# Nanobody mutants against the chaperone protein TorD

Target, the chaperone protein TorD from Pasteurellaceae: MINLTGEERVFLYTWFNNLLGNELSETQLQQYNSGMFQPLFELFKQLGFSNQIHALETALTELKDQPLNYLELAADYAQLFLLDSTSSALPYASAYLEQQQLQDNLQAMDKYLKQYHLAINKQKNEPSDHLCVYLEVLIKLIEQKSLAKQQQFIQQQLLSWLPEFIEKALKIKVKSQFYPQLLQLFFAFIQHDLADKN
Starting binder, a nanobody and the first template: QVQLQESGGGLVQAGGSLRLSCAASRSISTAIDMNWYRQPPGMQRELVATIKRDGSTDYADSVKGRFTISRDRARNTVYLQMNSLKPEDTGVYYCNANYLNREENIVADYWGQGTQVTVSS

No one has measured binding here: every structure and every effect below is computed by a structure prediction model. Residues are numbered sequentially along each chain as shown.

1. Adding R102→E to the binder should make binding much weaker. In the template, R102 sits in CDR3, packs against the target's E7 and V10, and forms a salt bridge with the target's E143. With E102, the model finds no placement it can trust, so no new contacts can be read. A likely reason is charge: a glutamate here would face acidic E7 and E143, and like charges repel. The template is unchanged.

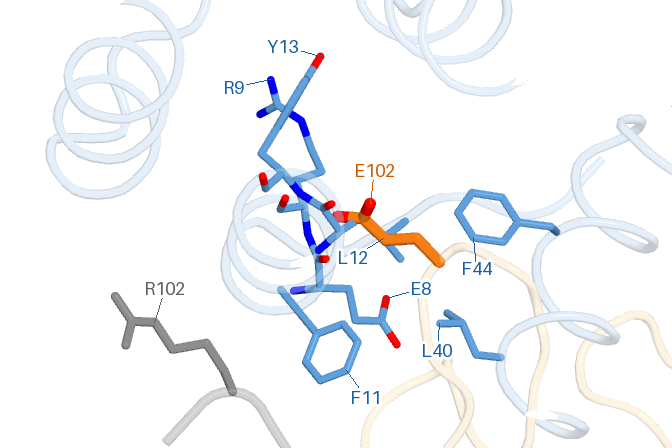
R102→E, with the old side chain in gray, the new one in orange and target residues, including E8, F11 and L12, in blue; the mutant is laid onto the template's pose. Each close-up shows one of several predicted models, with close polar atoms joined by dashes; a bond that most other predictions lack is treated as absent in the text.

2. Mutant R53→K; the target binding is predicted to be greatly diminished. R53, in CDR2, packs on the target's I2, and its side chain hydrogen-bonds to the backbone of N3 and forms a salt bridge with E8. Its own backbone also hydrogen-bonds to Q46. The model cannot place K53 reliably. Lysine keeps the positive charge but has fewer groups for hydrogen bonding, so it may not serve N3 and E8 together. The template stays.

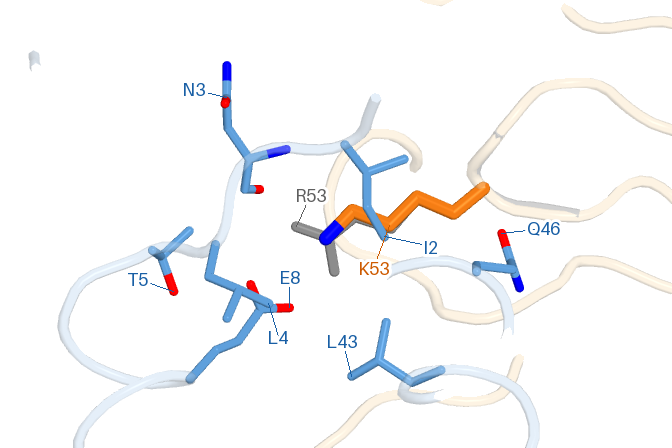
R53→K near the target's I2, N3, E8 and Q46, with the mutant laid onto the template's pose.

3. If you make R102→K in this binder, predicted binding to the target goes down sharply. K102 still packs on the target's E7 and V10, but the salt bridge to E143 is gone. Losing that bridge may contribute, though one missing contact hardly accounts for so large a drop when the charge and the packing both remain. The substitution is dropped.

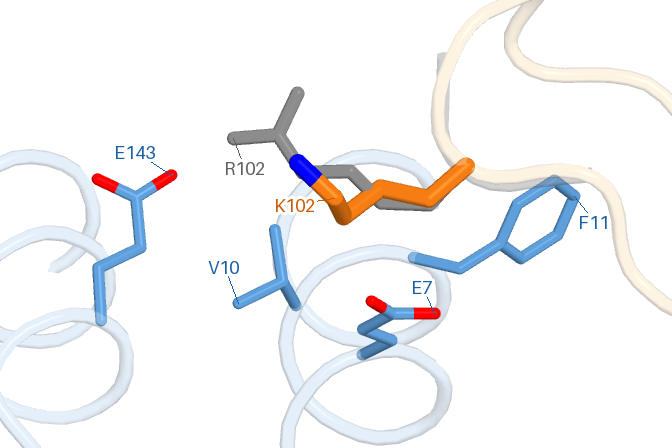
R102→K near the target's E7, V10, F11 and E143.

4. Once I32→L is made, the binder is predicted to grip the target more tightly than the template does. I32, in CDR1, packs on the target's P39, E42 and L43, and its backbone hydrogen-bonds to Q46. L32 keeps only P39 and L43. Elsewhere, binder residues D54, I106 and V107 gain packing on I2, M36 and F37 respectively, while K52 and R53 each lose a contact with Q46 and L100 loses L43. Leucine is as greasy as isoleucine but differently shaped, which may let the neighbouring loops settle better. This mutant becomes the template.

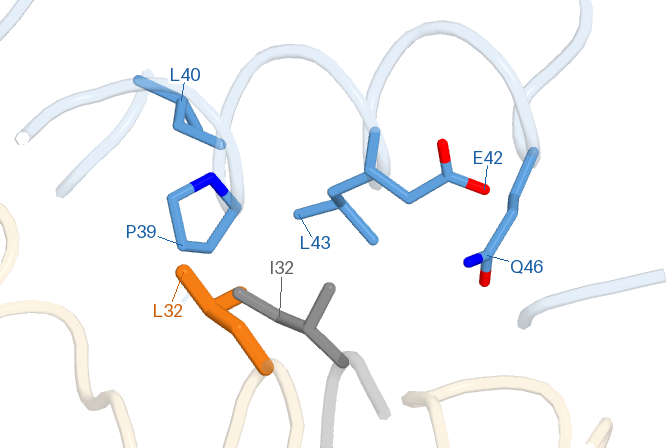
I32→L near the target's P39, E42, L43 and Q46.

5. The L100→A variant probably binds far less strongly. L100, in CDR3, packs on the target's E8 and F11. A100 makes no lasting contact with the target, and the whole binder is modelled in a different pose. Alanine is probably too small to fill the space beside F11. The template is kept.

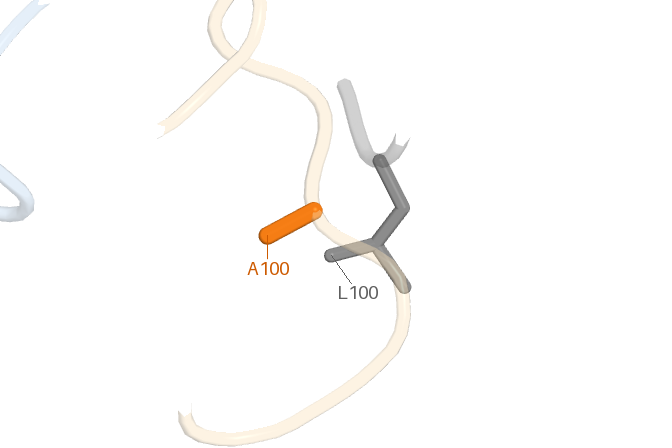
L100→A, with the old binder laid onto the new pose; no target residue is close enough to be drawn.

6. Adding L32→Y + L100→F to the binder should make binding much weaker. The template's L32 packs on the target's P39 and L43, and its L100 on E8 and F11. Neither replacement gets a dependable position in the model. Both swap a leucine for a bulkier aromatic ring, which may not fit, but this mutant cannot show which one does the harm. Neither is carried forward.

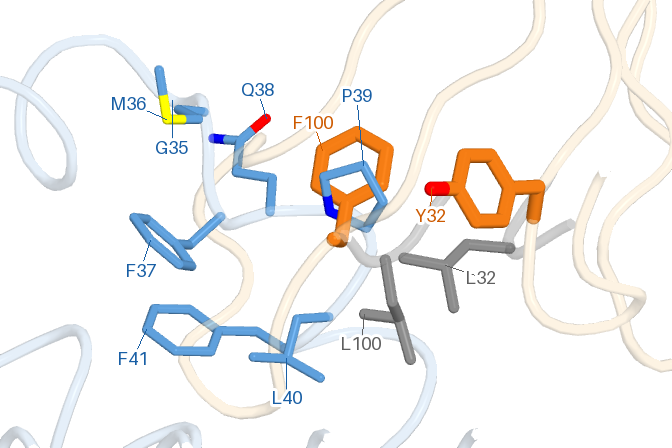
L32→Y + L100→F near the target's M36, F37, P39 and L40, with the mutant laid onto the template's pose.

7. Mutant N105→R + V107→I; the target binding is predicted to be greatly diminished. Both residues are in CDR3. N105 lies near the target's F11, T14, W15, N18 and F37 without firm contact, while V107 packs on F37 and P39. The model gives no trustworthy pose for the pair. A long, charged arginine seems a poor match for F11, W15 and F37, but the isoleucine cannot be cleared of blame. The template stands.

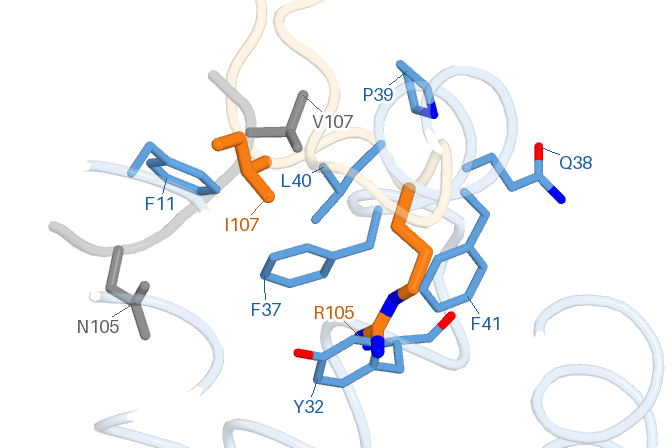
N105→R + V107→I near the target's F11, F37, P39 and L40, with the mutant laid onto the template's pose.

8. If you make D54→S + R102→H in this binder, predicted binding to the target goes up. In CDR2, S54 still packs on the target's I2 and keeps its backbone hydrogen bond to Q46, and its side chain adds another to Q46. In CDR3, H102 gives up V10 and the salt bridge to E143, and packs on E7 and F11 instead. Nearby, K52 packs on Q46, and N105 now packs on F11 and hydrogen-bonds to its backbone. Histidine's aromatic ring may suit F11, though the gain cannot be divided between the two substitutions. Both enter the template.

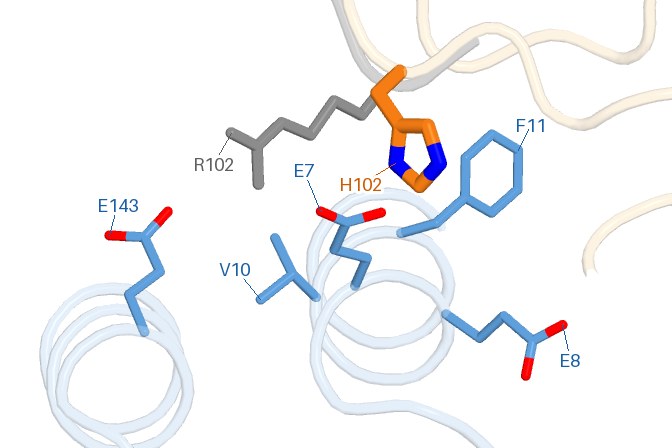
The R102→H part of the mutant, near the target's E7, V10, F11 and E143.

9. Once L32→Y + K52→R is made, the binder is predicted to grip the target far more loosely than the template does. L32 packs on the target's P39 and L43; K52, in CDR2, packs on E42 and Q46 and forms a salt bridge with E42. No reliable pose emerges for the mutant. Arginine keeps lysine's charge, so the larger, more polar tyrosine beside P39 and L43 is a plausible culprit, but not a proven one. The template is unchanged.

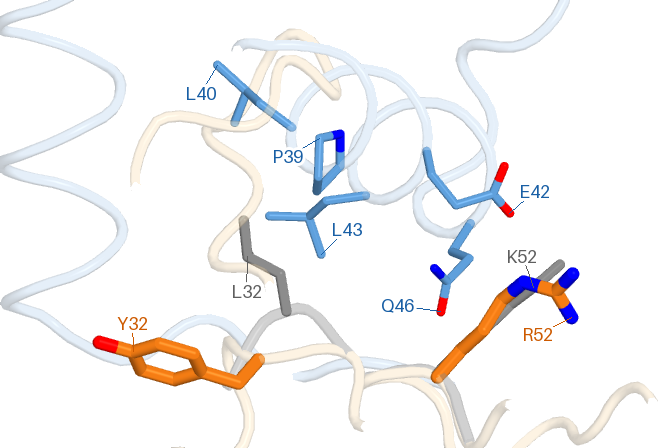
L32→Y + K52→R near the target's P39, E42, L43 and Q46, with the mutant laid onto the template's pose.

10. The N101→A variant probably binds far less strongly. N101, in CDR3, only comes near the target's F11, with no firm contact. Even so, the model loses confidence in where A101 goes. The contacts do not explain the result. The template keeps its asparagine.

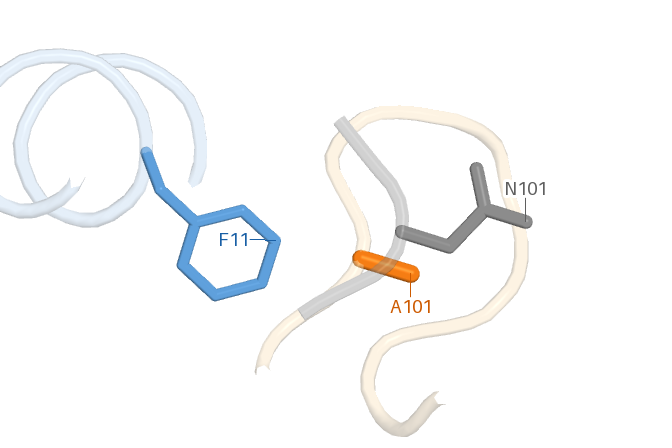
N101→A near the target's F11.

11. Adding H102→K + N105→S to the binder should make binding weaker. K102 packs on the target's V10 and no longer on E7 and F11. N105 packs on F11, T14 and W15, and its side chain hydrogen-bonds to N18 and to the backbones of F11 and W15; S105 merely sits near this patch. Serine is shorter than asparagine and may not reach those partners, but the two changes are not separated. Neither is kept.

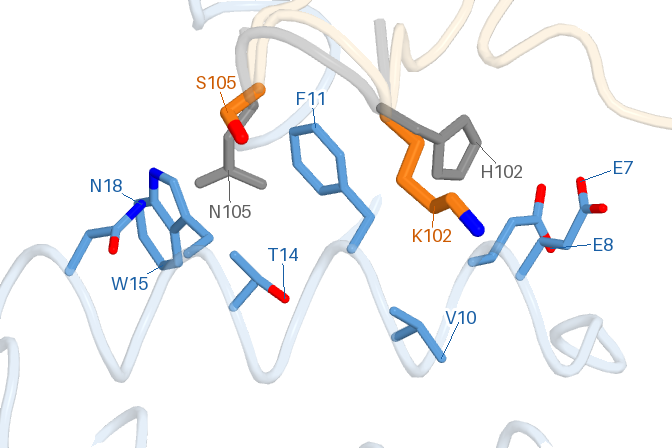
H102→K + N105→S near the target's E7, F11, T14, W15 and N18.

12. Mutant D33→N + S54→R; the target binding is predicted to be greatly diminished. D33, in CDR1, lies close to the target's P39, and N33 does too, now also nearing E42. R54 packs on I2 and Q46 and keeps the backbone hydrogen bond to Q46, but loses the one its side chain made. R53 also stops packing on L43. These modest changes do not explain so large a loss. The template stays.

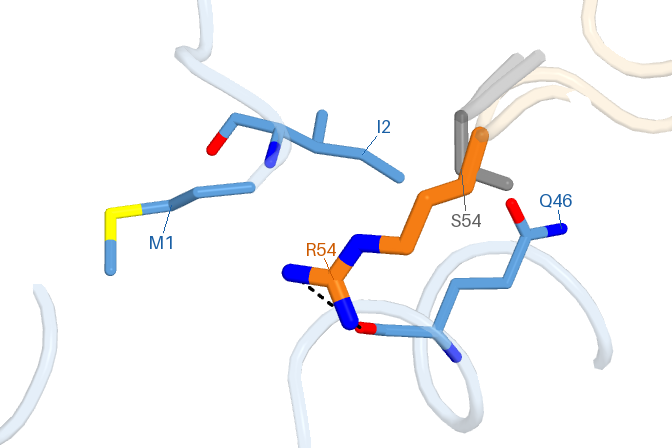
The S54→R part of the mutant, near the target's M1, I2 and Q46.

13. If you make N105→V + I106→T in this binder, predicted binding to the target goes up. V105 gives up all of asparagine's hydrogen bonds but still packs on the target's F11, T14 and W15. T106, also in CDR3, packs on M36 and F37 just as I106 did. Greasy valine probably suits the aromatic faces of F11 and W15, although threonine's share is unknown. This mutant becomes the template.

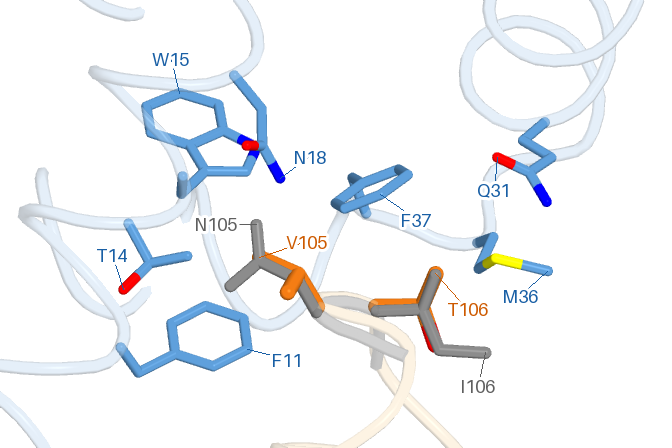
N105→V + I106→T near the target's F11, W15, M36 and F37.

14. Once R53→F + V105→R is made, the binder is predicted to grip the target far more loosely than the template does. The pose itself changes. F53 packs on the target's F11, P39, L40 and L43, but the salt bridge from R53 to E8 is gone. R105 moves to a polar area, packing on N18 and Q28 and hydrogen-bonding to Q28 and to the backbones of N18, N22 and E23. Phenylalanine cannot answer E8's charge, which may be part of the cost. Neither substitution is kept.

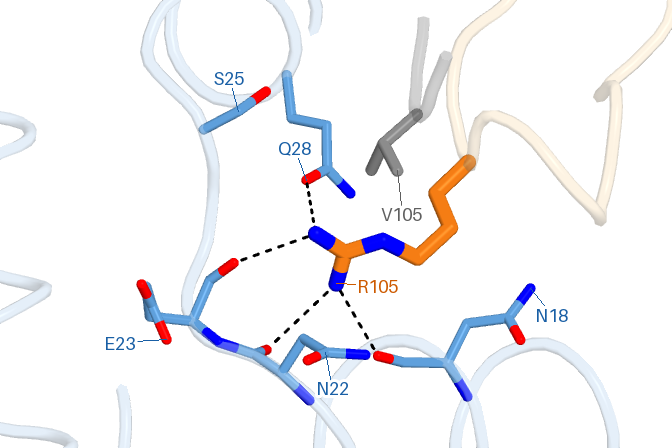
The V105→R part of the mutant, near the target's N18, N22, E23 and Q28, with the old binder laid onto the new pose.

15. The R53→Y + S54→H variant probably binds far less strongly. Y53 packs on the target's I2, E8 and L43, and hydrogen-bonds to E8 and, through its backbone, to Q46. H54 packs on I2 and Q46 and keeps both of serine's hydrogen bonds to Q46. What disappears is the salt bridge to E8, which may matter, yet contacts this rich do not account for the size of the drop. The template stays.

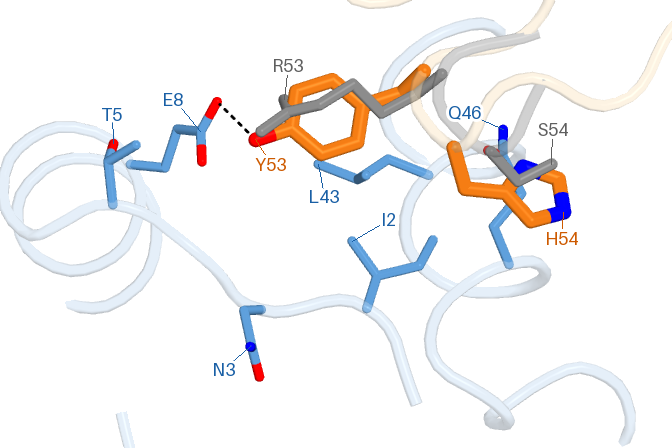
R53→Y + S54→H near the target's I2, E8, L43 and Q46.

The best design is therefore the mutant from paragraph 13, carrying I32→L, D54→S, R102→H, N105→V and I106→T. It is predicted to bind far better than the starting nanobody.

Final design: QVQLQESGGGLVQAGGSLRLSCAASRSISTALDMNWYRQPPGMQRELVATIKRSGSTDYADSVKGRFTISRDRARNTVYLQMNSLKPEDTGVYYCNANYLNHEEVTVADYWGQGTQVTVSS

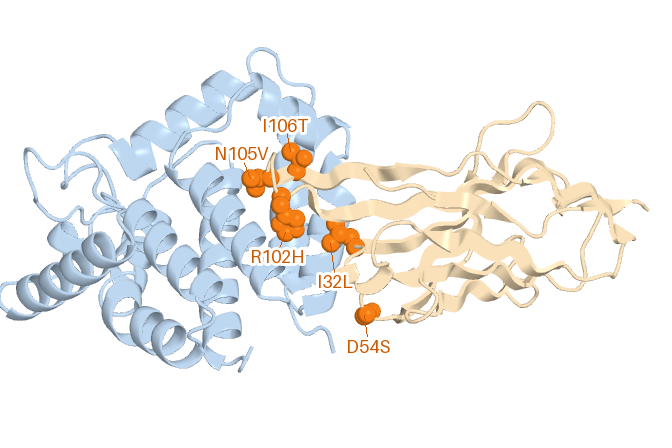
The whole final complex, with the target in pale blue, the binder in pale orange and the side chains that differ from the start as orange spheres.

**What TorD asks of a binder**

The predictions favor a mostly greasy surface with charges at a few chosen points. Position 32 wants leucine against P39 and L43; tyrosine appears only in losing pairs. Position 100 also wants leucine, beside F11: alanine alone fails, and phenylalanine fails in company. At 105, valine suits F11, T14 and W15, while arginine loses in both of its pairs. Positions 106 and 107 pack on M36, F37 and P39, where threonine and valine serve well.

Charge belongs at 53, where arginine meets E8. Lysine fails there despite its charge, so arginine is the safe choice; phenylalanine and tyrosine were tried only in pairs. Lysine at 52 pairs with E42. Small serine at 54 hydrogen-bonds to Q46, and both larger replacements came in losing pairs.

At 102, histidine against E7 and F11 is favored. Avoid glutamate there, and be wary of lysine. Leave N101 alone, even though its contacts do not say why.